# Exploring a minibinder's interface with a DUF2383 protein

The target is a DUF2383 domain-containing protein from Alienimonas.

Target sequence: MSYKTVRELFEHVGRWQKRVEEFCEDVADRSANDRTSAMMNYFAGHERELGRILNEYPKTERAGVLDTWIQHTSEDDVRTFFQKADLDPDQPLDEATATVVEFDDRLRDMYRTLSESSQVPPRVQAVFQNLLEAQEWQTLRNSWSASDSEQYSEGVA

Starting minibinder: SERLKRILKVMARYDGDLAEVYENFSEGDPDEEDDRLLEAFVEAQVRRMKELGIDVVKEAEEEAAAE

Modelled complex:
């Protein structure tokens, strides 16, 4: 049994997300099928943006949040899945897709569990709630707001 | 299938990064493997959006009916 700081958890998640991003890019680069490449590039961009968001939290949160000790039994579920997953970019594409989807699902479940845990201080719960929401939104690529020119409102109804 | 494409089109309004995926699936004739991959992909995204309170399947059905 081990406890980890929020900081250590973020380091592990960041490494997992980077590996999945690179895997998706490798699959996309090797595929002659434009549909497969588009889907894998979407997954790669998704993981990259989530990793970027994760890396921004240490810069904007109080140090006490990052140094909070948490149980990482939910991390064990993600870790075990990731250790069993085959990230060979030559594997069948439906297996690659299912692996990425299940990684995201398990990571989301971990964030949800931590955001609802009574053993986690409210400020730390809020950080995981924000990460859960980010995991569920795919439009977080604009972390810099220089393009606040209403392009999104023009993109329609 | 046409249903999956409609759902993907609706999702692309909430997540602009899906527009390229939609464009690639709206062109040409997807084979059976393409359809299977699209179904798994769409199901994952539908579940994700439903967690955010957005029912893209219902929205796609309403748009199809309103045409």
């Amino acid at each position: 049994m081990s406890y980890k700081t929020v900081r250590e958890l973020f380091e592990h998640v960041g490494r997992w997300q980077k590996r999945v991003e690179e895997f998706c890019e490798d699959v996309a680069d090797r595929s002659a099928n434009d549909r497969t490449s588009a889907m894998m590039n979407y997954f790669a961009g998704h993981e990259r943006e989530l990793g970027r968001i994760l890396n921004e939290y240490p810069k904007t949160e109080r140090a006490g949040v990052l140094d909070t000790w948490i149980q990482h039994t939910s991390e064990d579920d993600v870790r075990t899945f990731f250790q069993k997953a085959d990230l060979d970019p030559d594997q069948p594409l439906d297996e690659a897709t299912a692996t990425v989807v299940e990684f995201d699902d398990r990571l989301r479940d971990m964030y949800r569990t931590l955001s609802e845990s009574s053993q986690v201080p409210p400020r730390v719960q809020a950080v995981f709630q924000n990460l859960l929401e980010a995991q569920e939104w795919q439009t977080l690529r604009n972390s810099w707001s220089a393009s606040d020119s209403e392009q999104y409102s023009e993109g329609v109804a | 299938s046409e249903r999956l494409k409609r759902i993907l089109k609706v999702m692309a309004r909430y997540d602009g990064d899906l527009a390229e995926v939609y464009e690639n699936f709206s062109e040409g004739d997807p084979d059976e493997e393409d359809d299977r991959l699209l179904e798994a992909f769409v199901e994952a995204q539908v579940r994700r959006m439903k967690e955010l309170g957005i029912d893209v399947v219902k929205e796609a059905e309403e748009e199809a009916a309103a045409e």

Nothing here is measured: every structure and every effect on binding is a computer prediction.

## 1. E51->Y

Would E51->Y make the binder better? Probably not; predicted binding looks unchanged. E51, in the binder's third helix, forms a salt bridge with target R112 but sits near the like-charged target E136. Tyrosine hydrogen bonds to R112 and rests against both, apparently an even trade. The starting design stays.

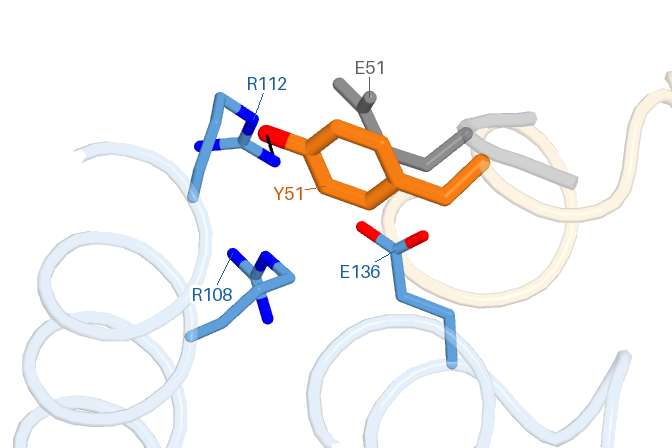
E51->Y beside target R108, R112 and E136, with the old side chain gray, the new one orange and target residues blue. Each close-up shows one of several predicted models, with close polar atoms joined by dashes; the text goes by what most predictions agree on, which may be fewer bonds.

## 2. E27->L + R47->K + E51->D + L52->F

Does E27->L + R47->K + E51->D + L52->F leave binding unchanged? Yes, roughly, in the prediction. Binder loop position 27 loses a backbone hydrogen bond to target R35. In the third helix, K47 keeps the salt bridge to target D105, D51 makes no lasting contact, and F52 lies against target E136 and L140 instead of E136 and W137. Gains and losses could be cancelling, and none of the changes is kept.

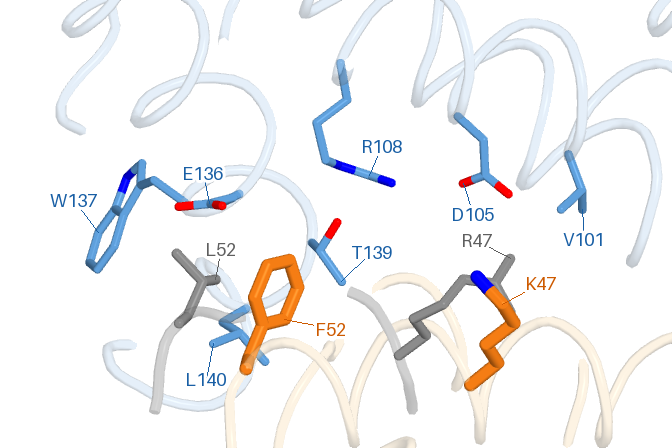
L52->F and R47->K, with target residues including D105, E136, W137 and L140.

## 3. E51->A

Does E51->A improve the fit to the target? No, modelled binding is about the same. Alanine gives up the salt bridge to target R112 but also removes the negative charge beside target E136. The two effects may offset each other, and E51 stays.

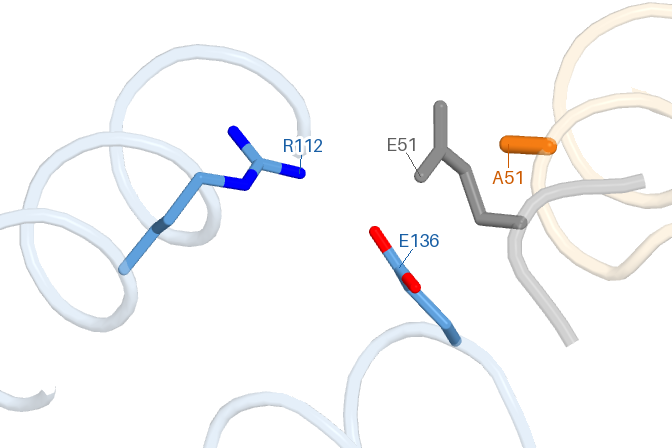
E51->A beside target R112 and E136.

## 4. E51->Q

Is binding expected to get worse or better with E51->Q? Most likely neither. Glutamine has glutamate's size without its charge, and it only grazes target R108 and E136. This again suggests that the bridge to target R112 brings little net benefit. The starting design stands.

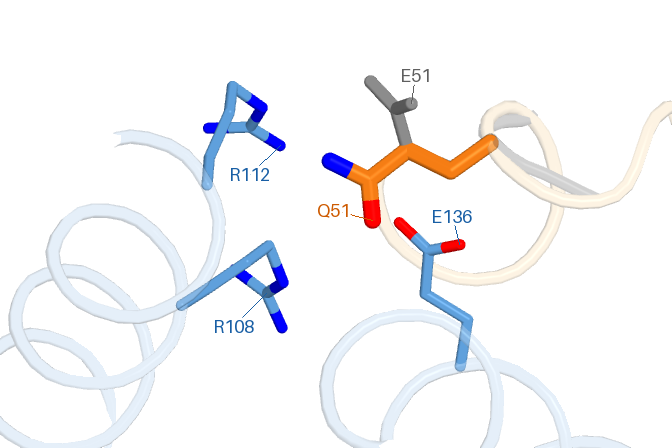
E51->Q near target R108, R112 and E136, with the old binder overlaid on the new pose.

## 5. A40->R

Would A40->R make a better binder? Probably not; the prediction hardly moves. A40, in the binder's third helix, just brushes target T97, whereas arginine lies against T97 and A98. The cost of confining a flexible, charged side chain may cancel the added contact. The change is dropped.

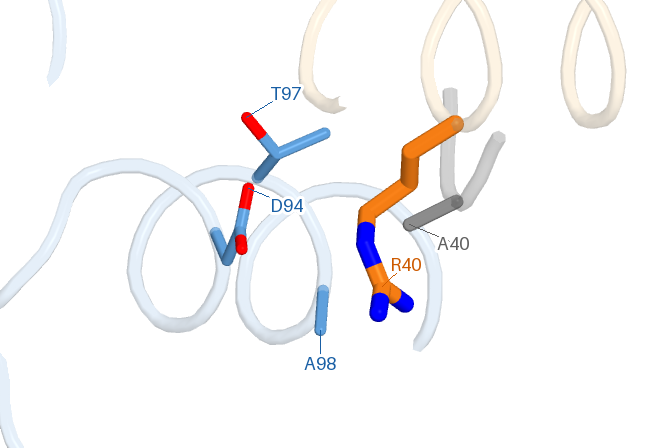
A40->R beside target D94, T97 and A98.

## 6. D17->I

Does D17->I leave binding as it is? No, predicted binding goes down. D17, in the binder's second helix, rests against target Y42. The mutant cannot be placed reliably on the target, so its contacts offer no explanation. Aspartate often stabilizes the start of a helix, a job isoleucine may do poorly here. D17 stays.

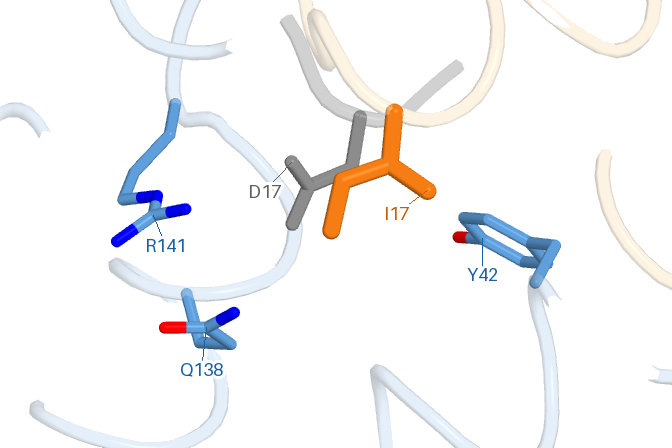
D17->I with target Y42, Q138 and R141.

## 7. E33->H

Does E33->H make the surfaces more complementary? No, computed binding is essentially unchanged. Early in the binder's third helix, glutamate and histidine alike only skim target L93, so there seems little to choose between them in this design. E33 remains.

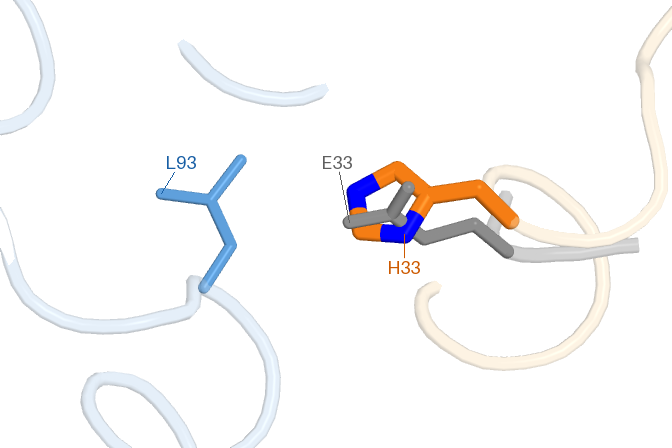
E33->H beside target L93.

## 8. A40->I

Does predicted binding get worse or better with A40->I? Better, most likely. Where alanine hardly reaches target T97, isoleucine settles against both T97 and D94 on the same target helix. Arginine also adds contact here but brings no gain, so the benefit plausibly comes from compact, hydrophobic bulk. This mutant becomes the best design so far.

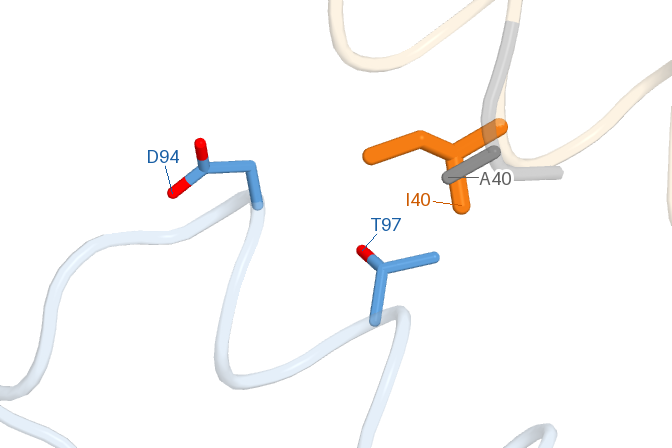
A40->I beside target D94 and T97.

## 9. L37->A

Would L37->A improve the binder? Probably, yes, and the predicted gain is large. L37, a helical turn from binder I40, contacts target M39, L93 and D94. Alanine keeps only L93 and D94, but binder E33 now nestles against target P92 and L93 and hydrogen bonds to the L93 backbone.

Leucine may have been propping the surfaces apart. Although binder N24 and E27 lose their backbone hydrogen bonds to target R35, A37 joins I40 in the best design so far.

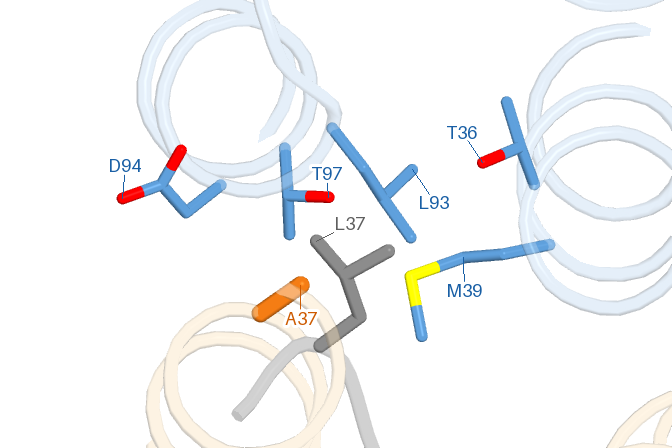
L37->A among target T36, M39, L93, D94 and T97.

## 10. I40->G

Does I40->G leave binding unchanged? No, modelled binding falls sharply. Binder I40 now covers target D94, T97 and A98, while glycine scarcely reaches T97. Removing the side chain probably leaves a gap, and glycine's flexibility may also weaken the helix. I40 stays.

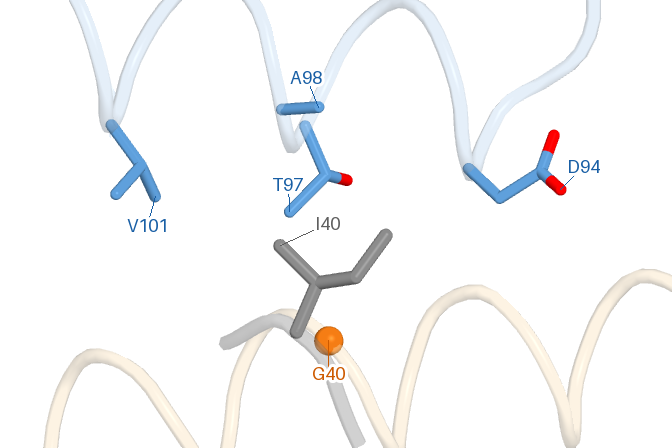
I40->G beside target D94, T97, A98 and V101.

## 11. D29->V + A37->L

Does D29->V + A37->L improve the fit? No, predicted binding is far worse. Binder loop position 29 only brushes target R35 with either side chain. The restored leucine presses against target T36, M39 and L93, while binder E33 loses its contact with target P92 and its hydrogen bond to L93. Binder V21 also comes off target Y42.

Mutant 9 makes leucine the likely cause, though valine could contribute. Neither change is kept.

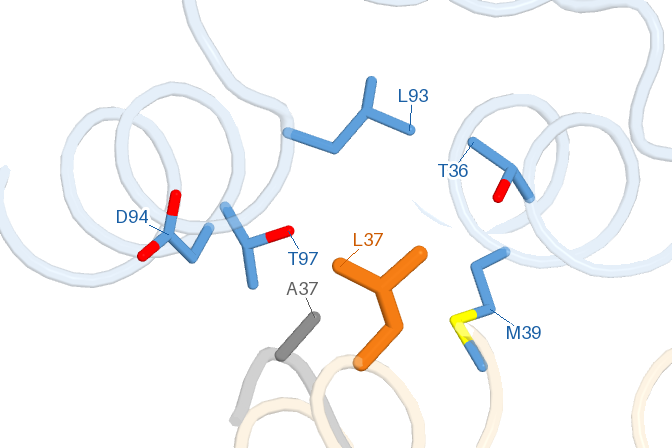
A37->L among target T36, M39, L93, D94 and T97.

## 12. N24->V + F41->H

Is binding predicted to be worse or better with N24->V + F41->H? Better, most likely. V24, in the binder's second helix, keeps asparagine's contacts with target D34, R35 and A38, and the backbones of binder V24, F25 and E27 now hydrogen bond to R35. In the third helix, H41 stays against target Y42 and F43 but gives up phenylalanine's contact with target M39.

Elsewhere, binder R48 gains a hydrogen bond to the backbone of target V101, and binder D34 loses one to target N33. A closer hold on R35 may explain the gain, but neither change is tested alone. Both carry forward.

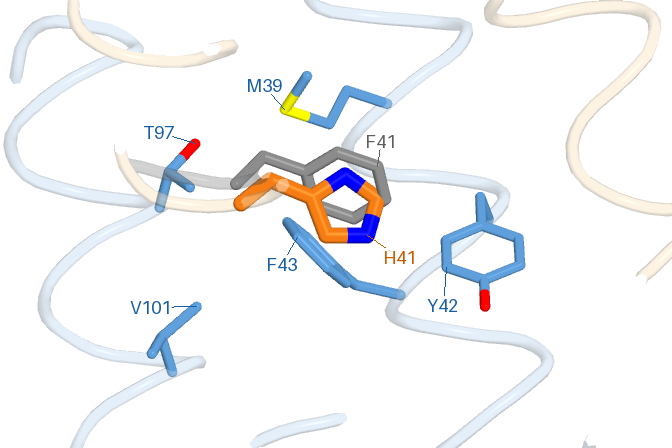
F41->H with target residues including M39, Y42 and F43.

## 13. D15->N

Would D15->N make the binder better? Probably not; computed binding looks the same. In the loop before the binder's second helix, asparagine preserves aspartate's hydrogen bond to target Y42, shifts its packing to target T139 and hydrogen bonds to that residue's backbone. Binder Y14, H41 and Q45 gain contacts too, so the contacts do not explain the flat result. The change is set aside.

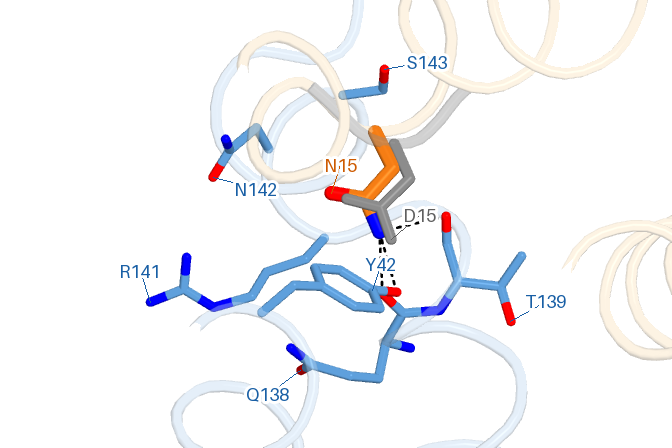
D15->N with target residues including Y42, Q138 and T139.

## 14. D15->N + P30->L + D34->E + E39->R

Does D15->N + P30->L + D34->E + E39->R leave binding where it is? No, predicted binding goes up. Binder N15 keeps the hydrogen bond to target Y42 and adds one to the backbone of target Q138. Loop residue L30 leans on target R35, where proline had no stable contact. The longer E34 retains the salt bridge to R35 and adds a hydrogen bond to target N33. Binder position 39 has no steady partner before or after.

Binder D17 also gains a salt bridge to target R141, and binder Y14 meets target L140, though V24 and F25 lose some contact. Since D15->N alone is neutral, the gain probably needs at least one of its companions. All four enter the best design so far.

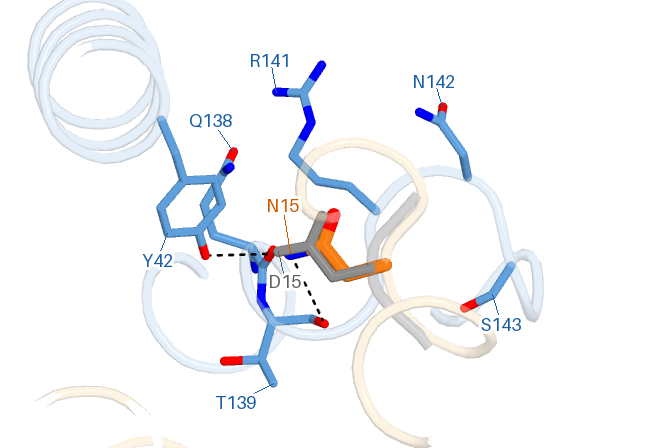
D15->N with target residues including Y42, Q138, T139 and R141.

## 15. E33->K + E34->K

Does E33->K + E34->K improve complementarity? No, modelled binding worsens. Both lysines still touch the target, but K33 loses the hydrogen bond to the backbone of target L93, and K34 loses the hydrogen bond to target N33 and the salt bridge to target R35. These losses seem to outweigh relieving the repulsion between binder E33 and target D94, though the blame cannot be divided. Both glutamates stay.

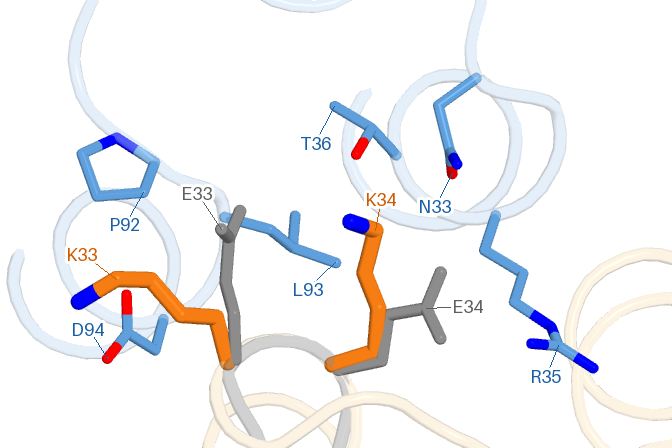
E33->K + E34->K with target residues including N33, R35, P92, L93 and D94.

## 16. E51->Y

Is binding expected to get worse or better with E51->Y in the current design? Most likely neither. Binder E51 now bridges to both target R108 and R112, still near target E136. Tyrosine trades those charge interactions for contact with E136, and binder D17 loses its hold on target R141. These salt bridges appear dispensable, but with nothing gained, E51 remains.

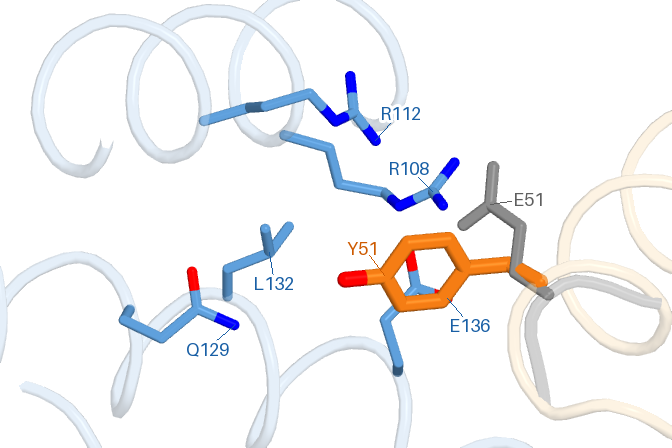
E51->Y with target residues including R108, R112 and E136.

## 17. E51->M

Would E51->M give a better binder? Probably not; predicted binding holds level. Methionine forms no persistent contact, giving up the bridges to target R108 and R112 along with the repulsion from target E136. Binder D17 also stops packing against target R141. Position 51 again seems to matter little, and the change is not kept.

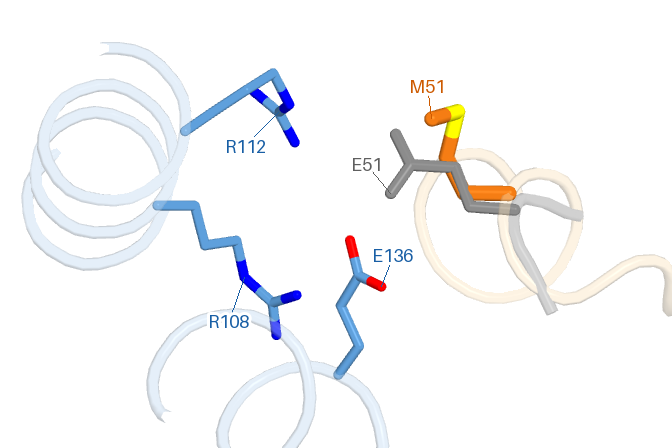
E51->M beside target R108, R112 and E136.

## The final design and what the target wants

The overall best is mutant 14, which carries D15->N + N24->V + P30->L + D34->E + L37->A + E39->R + A40->I + F41->H. It is predicted to bind far better than the starting design, with a confidently modelled interface.

Final sequence: SERLKRILKVMARYNGDLAEVYEVFSEGDLDEEEDRALRIHVEAQVRRMKELGIDVVKEAEEEAAAE

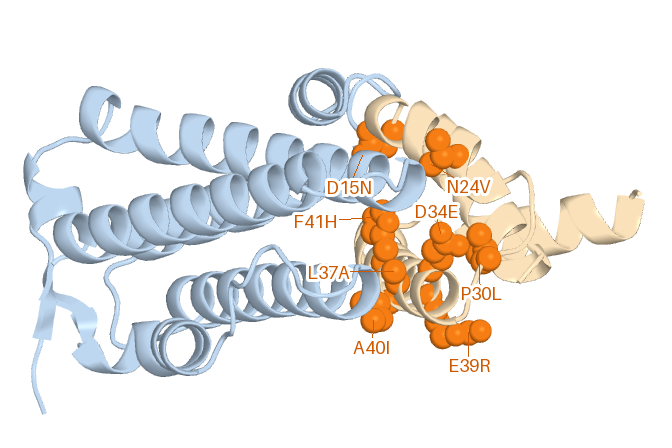
The final complex, with the target pale blue, the binder pale orange and side chains that differ from the start as orange spheres.

The clearest preferences lie where the binder's third helix meets the target from P92 to V101. The predictions favor a small residue, alanine, at binder position 37 and a branched hydrophobic one, isoleucine, at 40. Leucine at 37 and glycine at 40 are both very costly, and arginine at 40 does no better than alanine.

Nearby, they favor glutamates over a pair of lysines at binder positions 33 and 34, facing the target's L93 backbone, N33 and R35. The favored design also surrounds target R35 with V24, F25, L30 and backbone hydrogen bonds, and meets target Y42 with hydrophobic L18 and V21, the ring of H41, and hydrogen bonds from N15 and Q45. The case for N15, V24, L30, E34 and H41 rests on combined changes only.

At binder position 17, the predictions prefer aspartate to isoleucine. Position 51 tolerates every side chain tried despite its salt bridges, so the predictions reward getting the size right at 37 and 40 far more than tuning the charge at 51.